The target was a bacterial Cupin 2 conserved barrel domain protein: MQLQTGNLFSFEGTRGVDERIDMLVTGRHVNVERIVSMGHASPEGFWYDDSRAEWVVLLSGAAALEFEEDSMLHDMSPGDYVLIEPHCRHRVAWTHAEEPTVWLAIYCER

The starting binder was an antibody Fv: VH: QVQLQQSGPRLVRPSQTLSLTCAISGDSDPNKVFSVSWIRQSPSRGLEWLGRTVVSYYISNDYAVSVKSRITVNPDTSRNQFTLQLNSVTPEDTALYYCARSDGGGYRVSPSVFEYWGQGTLVTVSS VL: QSALTQPASVSGSPGQSITISCTGTSSDVSNLLNVNWYQQHPDKAPKVLLYEVYNRASGVSSRFSGSKSGNTASLTISGLQAEDQADYHCSSDLNSTQAVFGGGTKLTVL

Residues are numbered sequentially along each chain, with binder residues marked VH or VL. All structures and outcomes were computed, so statements about binding describe predicted interface quality, untested by experiment.

The site spanned several target strands and their adjoining loops. In CDR-H3, VH Y107 lay against target I35, Y48 and Y107 and hydrogen-bonded to target E54 and H90, while VH R108 rested on target I21, M23 and E33. CDR-H2 met the target loops around D18 and P43, and VL covered much of the target stretch from D22 to R28. Each round edited the template, meaning the best design so far.

## Round 1: VH 33

With VH V33->R, predicted affinity rose. In CDR-H1, valine had touched only target F46, whereas arginine reached both F46 and Y48. Its longer side chain probably covered this aromatic pair better, outweighing the loss of a hydrogen bond from VL S96 to target D22. The variant became the template.

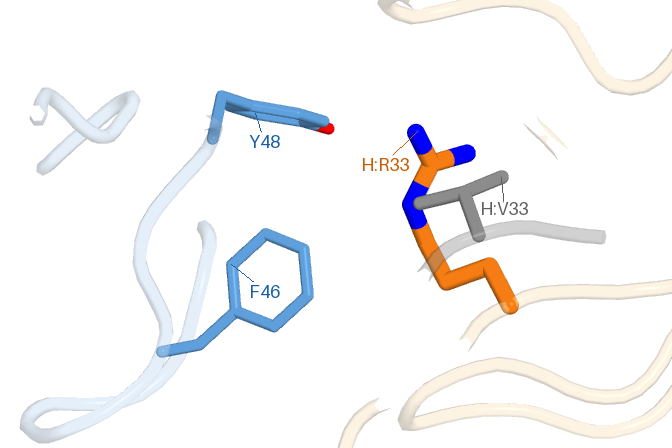
VH V33->R beside target F46 and Y48, with the old side chain gray, the new one orange and target residues blue. These views use one predicted model apiece and draw its polar contacts as dashes; some don't hold up in repeat predictions, and the text doesn't count them.

## Round 2: VH 106

VH G106->S was expected to give a weaker binder and was dropped. This CDR-H3 glycine had only grazed target Y48, D50 and R52. Serine contacted target D50 and Y107 and made a backbone hydrogen bond to D50. Meanwhile, CDR-H2 lost packing against target S42 and V17 but gained a bond to E19. Accommodating even a small side chain may have disturbed the wider fit.

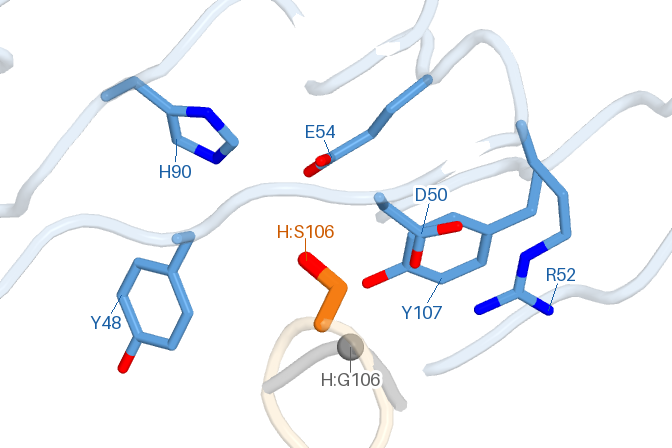
VH G106->S among target Y48, D50, R52 and Y107.

## Round 3: VH 105 and VL 53

VH G105->Y/VL V53->P left predicted affinity about level, and the template stayed. In CDR-H3, tyrosine replaced glycine's faint contacts with packing against target R52 and a hydrogen bond to S51. In CDR-L2, proline gave up valine's contact with target T26, and VL E52 lost its bond to target N31. Gains and losses may have cancelled, but neither edit was tested alone.

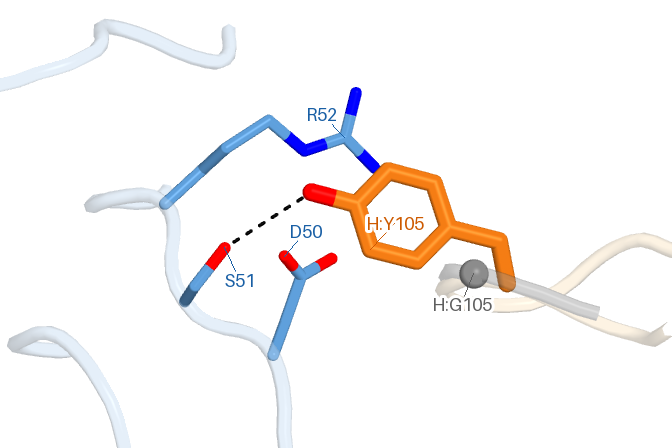
VH G105->Y near target D50, S51 and R52.

## Round 4: VH 31 and VL 52

After VH N31->Y/VL E52->Q, predicted affinity fell sharply, and both edits were discarded. VH N31 in CDR-H1 had only brushed target F46, while VL E52 in CDR-L2 had hydrogen-bonded to target N31. The variant could not be placed reliably on the target, so its contacts could not explain the fall or single out either edit.

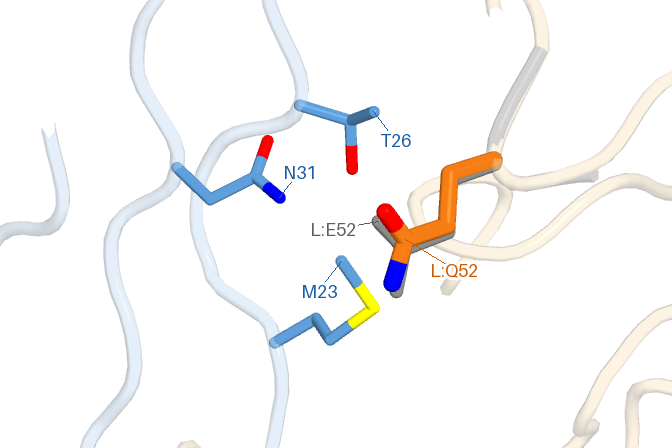
VL E52->Q, laid onto the template's pose, near target M23, T26 and N31.

## Round 5: VH 108

VH R108->M gave a much weaker predicted binder. Arginine had lain across target I21 and M23, and methionine kept only I21. CDR-H3 gained contacts with target R52 and A105, while CDR-H2 lost those with target S42 and V17. Arginine probably suited this spot because it offered both a long carbon chain for packing and a positive tip near acidic target E33. It was retained.

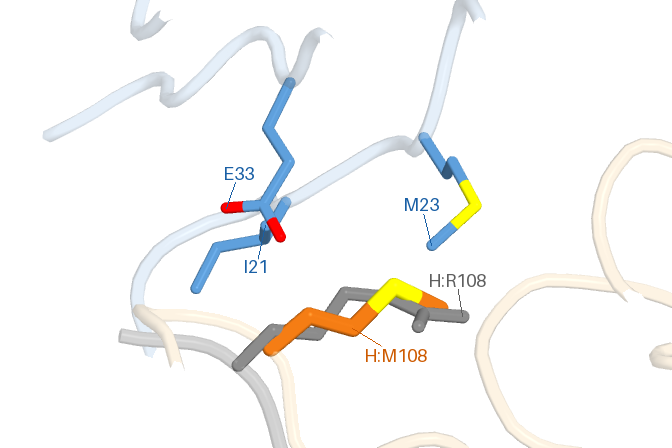
VH R108->M beside target I21, M23 and E33.

## Round 6: VH 108

VH R108->W also lowered predicted affinity steeply and was rejected. No dependable bound arrangement emerged to compare with arginine's packing on target I21 and M23. Together with the methionine result, this suggested that hydrophobic bulk could not stand in for a flexible, charged side chain here.

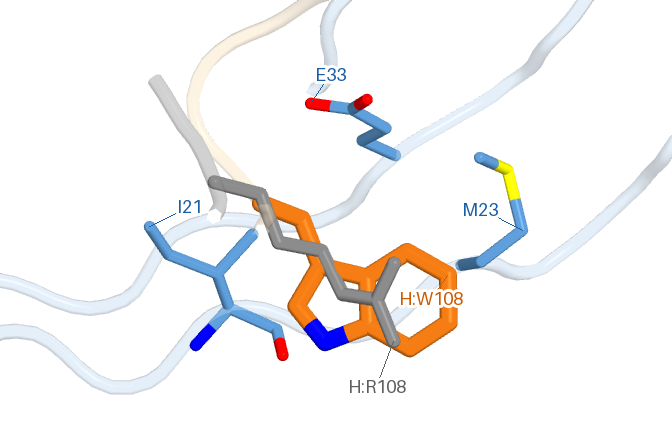
VH R108->W with target I21, M23 and E33.

## Round 7: VH 105

VH G105->R was expected to make a stronger binder and entered the template. Glycine had scarcely met target D49, D50 and R52. Arginine packed against target R52 and formed a salt bridge with E109, and the VH G106 backbone gained a hydrogen bond to target D50. These additions apparently outweighed the cost of placing a positive charge near target R52.

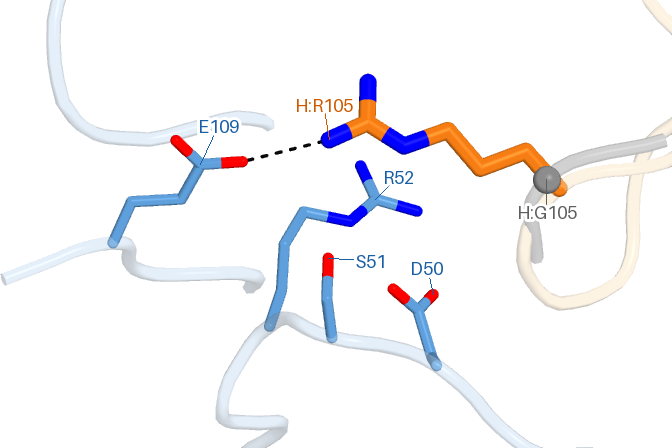
VH G105->R among target D50, S51, R52 and E109.

## Round 8: VH 106

Predicted affinity dropped heavily with VH G106->F, so glycine stayed. The ring pressed against target D50, R52 and Y107, but the backbone bond to D50 disappeared. VH R33 also lost target Y48, and VH R105 lost target R52. The ring seemed to win its own contacts by displacing more useful ones.

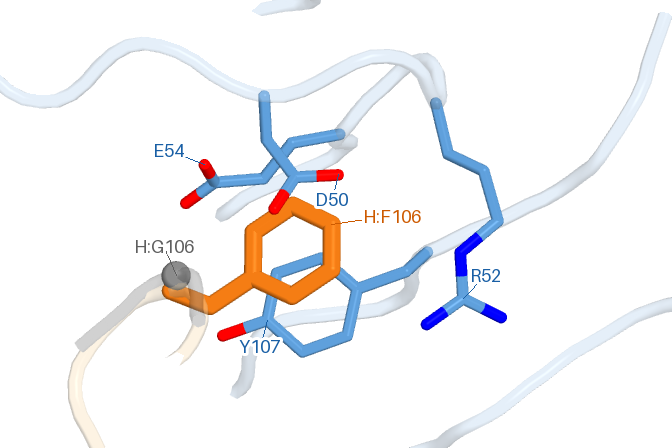
VH G106->F among target D50, R52, E54 and Y107.

## Round 9: VL 54

VL Y54->D reduced predicted affinity and was not kept. Like tyrosine, aspartate at this CDR-L2 position touched target G27 and R28, and it added a hydrogen bond to the R28 backbone. However, framework residue VL K68 lost its bond to the target T26 backbone. The new bond probably could not compensate for that loss and for the missing aromatic surface.

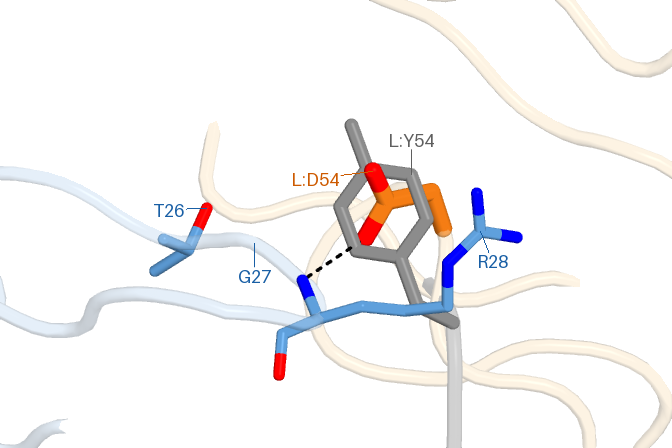
VL Y54->D beside target T26, G27 and R28.

## Round 10: VH 105

With VH R105->Q, predicted affinity hardly moved, and the template kept arginine. Glutamine still lay against target R52, with neither the salt bridge to E109 nor the like-charge pairing with R52. VL L32 also lost contact with target M23. The salt bridge therefore appeared dispensable, perhaps because attraction and repulsion were removed together while the packing survived.

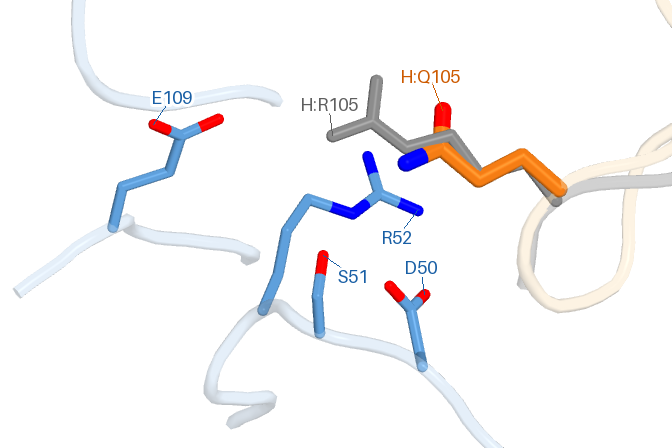
VH R105->Q near target D50, S51, R52 and E109.

## Round 11: VH 106 and VL 54

The VH G106->Y/VL Y54->V variant was expected to be a far weaker binder and was set aside. Tyrosine replaced glycine's backbone bond to target D50 with hydrogen bonds to target N31 and R52 and broader packing. The binder shifted, and VH R105 lost both target R52 and E109. VL V54 still touched target G27 and R28. Crowding at VH 106 would fit round 8, though removing the VL ring may also have contributed.

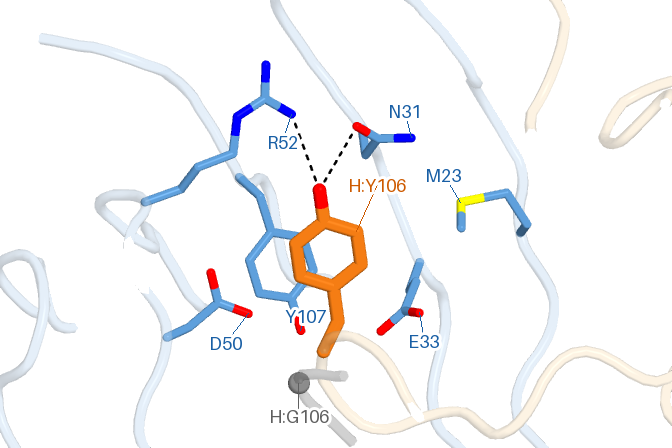
VH G106->Y among target N31, D50, R52 and Y107.

## Round 12: VL 55

VL N55->H made no clear difference to predicted affinity and was not adopted. In CDR-L2, histidine turned asparagine's marginal contact with target E109 into a hydrogen bond. Such a bond may bring little net benefit when both partners could otherwise bond with water.

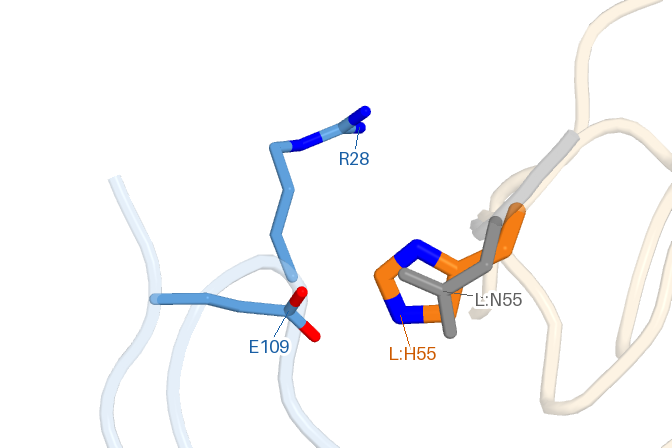
VL N55->H near target R28 and E109.

## Round 13: VH 113 and VL 96

VH V113->D/VL S96->Q raised predicted affinity, and both edits joined the template. In CDR-L3, serine had only skimmed target I21 and D22. Glutamine reached target R15, R20 and I21 and hydrogen-bonded to the backbone of E19 and I21, a role suited to its longer, amide-tipped side chain. VH 113 in CDR-H3 had no stable target contact before or after.

Elsewhere, VH Y58 replaced VH S60 in bonding to target D18, VL L33 took over target M23 from VL L32 and added target L24, and VL N31 lost its bond to target Q4. Glutamine offered the more visible explanation, but the paired edits could not be credited separately.

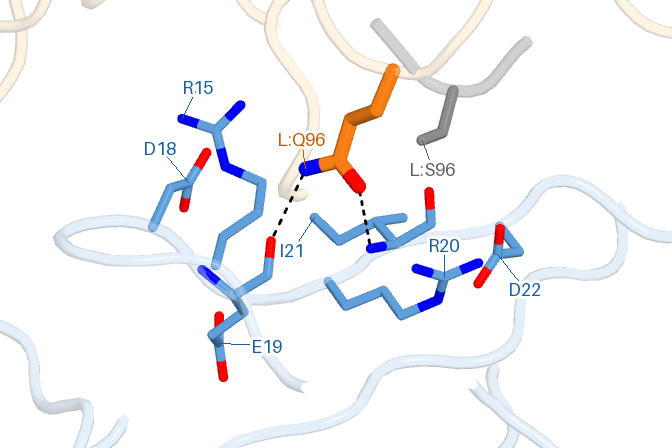
VL S96->Q among target R15, E19, R20, I21 and D22.

## Round 14: VL 54

VL Y54->Q caused a large fall in predicted affinity, so tyrosine remained. Its ring had covered target T26, G27 and R28, whereas glutamine packed only against R28 and bonded to the G27 backbone. VL V53 also lost target T26, and VH R108 lost a salt bridge with target E33. As with aspartate, a hydrogen bond seemed a poor exchange for a broad ring lying on this loop.

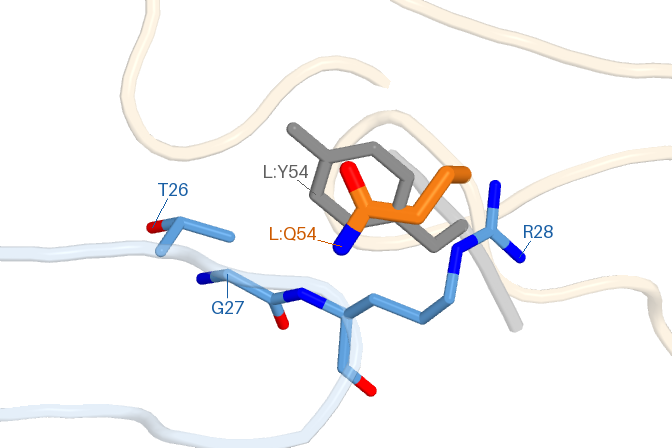
VL Y54->Q beside target T26, G27 and R28.

## Round 15: VL 33

Predicted affinity held about steady with VL L33->F, and the template kept leucine. Both CDR-L1 residues lay against target M23, L24 and V25 and made a backbone hydrogen bond to T26, although the variant lacked the VH R108 salt bridge to target E33. This nonpolar patch apparently accepted either hydrophobic side chain.

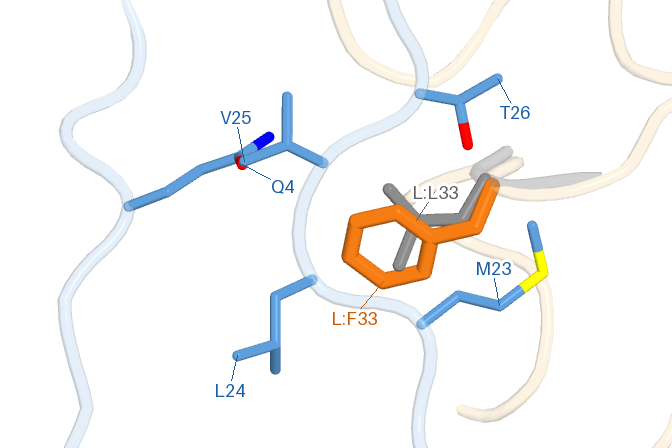
VL L33->F along target M23, L24, V25 and T26.

## Round 16: VH 58

VH Y58->G was expected to bind about as well as the template and was not carried forward. In CDR-H2, tyrosine had contacted target V17 and D18 and hydrogen-bonded to D18. Without the ring, the backbones of VH G58 and VH Y57 bonded to target D18 instead. VH N31 gained contacts while VH Y107 and VL Q96 lost some, so the rearrangements may have balanced out.

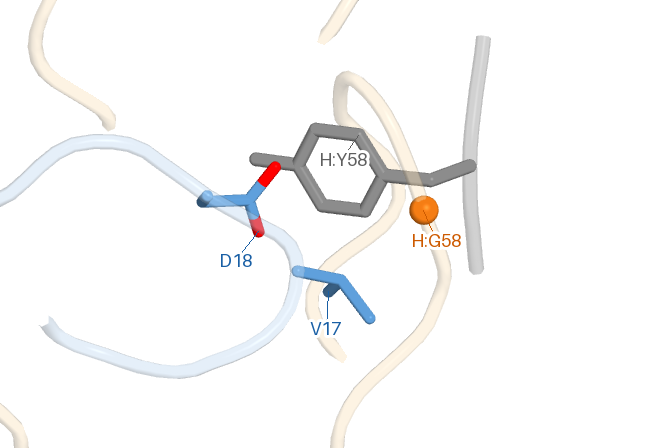
VH Y58->G beside target V17 and D18.

## The final design

The best design came from round 13. It carried VH V33->R/VH G105->R/VH V113->D/VL S96->Q, had a confidently modelled interface, and was expected to be a far stronger binder than the start.

Its sequence was: VH: QVQLQQSGPRLVRPSQTLSLTCAISGDSDPNKRFSVSWIRQSPSRGLEWLGRTVVSYYISNDYAVSVKSRITVNPDTSRNQFTLQLNSVTPEDTALYYCARSDGRGYRVSPSDFEYWGQGTLVTVSS VL: QSALTQPASVSGSPGQSITISCTGTSSDVSNLLNVNWYQQHPDKAPKVLLYEVYNRASGVSSRFSGSKSGNTASLTISGLQAEDQADYHCSSDLNQTQAVFGGGTKLTVL

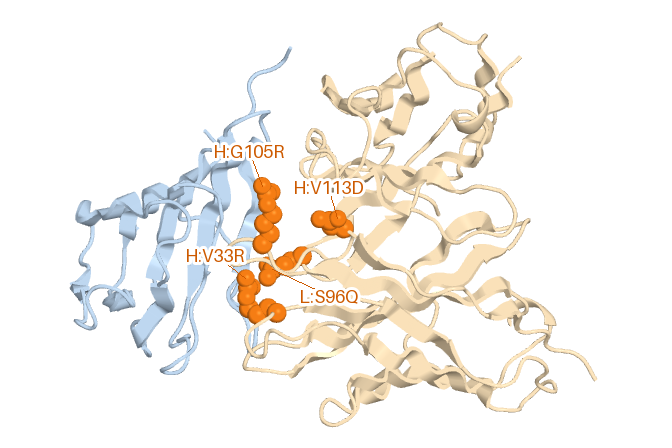
The whole final complex, with the target pale blue, the binder pale orange and side chains differing from the start as orange spheres.

The predictions favored an interface centered on CDR-H3. VH Y107, never edited, combined aromatic packing with hydrogen bonds to target E54 and H90. Beside it, they favored glycine at VH 106, arginine at VH 108 near target E33, and a long side chain at VH 105 against target R52, with arginine and glutamine comparable.

Around that center, they favored arginine at VH 33 across target F46 and Y48, tyrosine at VL 54 over target T26 to R28, and leucine or phenylalanine at VL 33 on target M23 to V25. Glutamine at VL 96, reaching the target backbone, was favored together with aspartate at VH 113. VH 58 and VL 55 tolerated the edits tried.

The edits to avoid were adding a side chain at VH 106, replacing VH R108 with a hydrophobic residue, and trading VL Y54 for a smaller polar one. Each lowered predicted affinity, even when it created new contacts.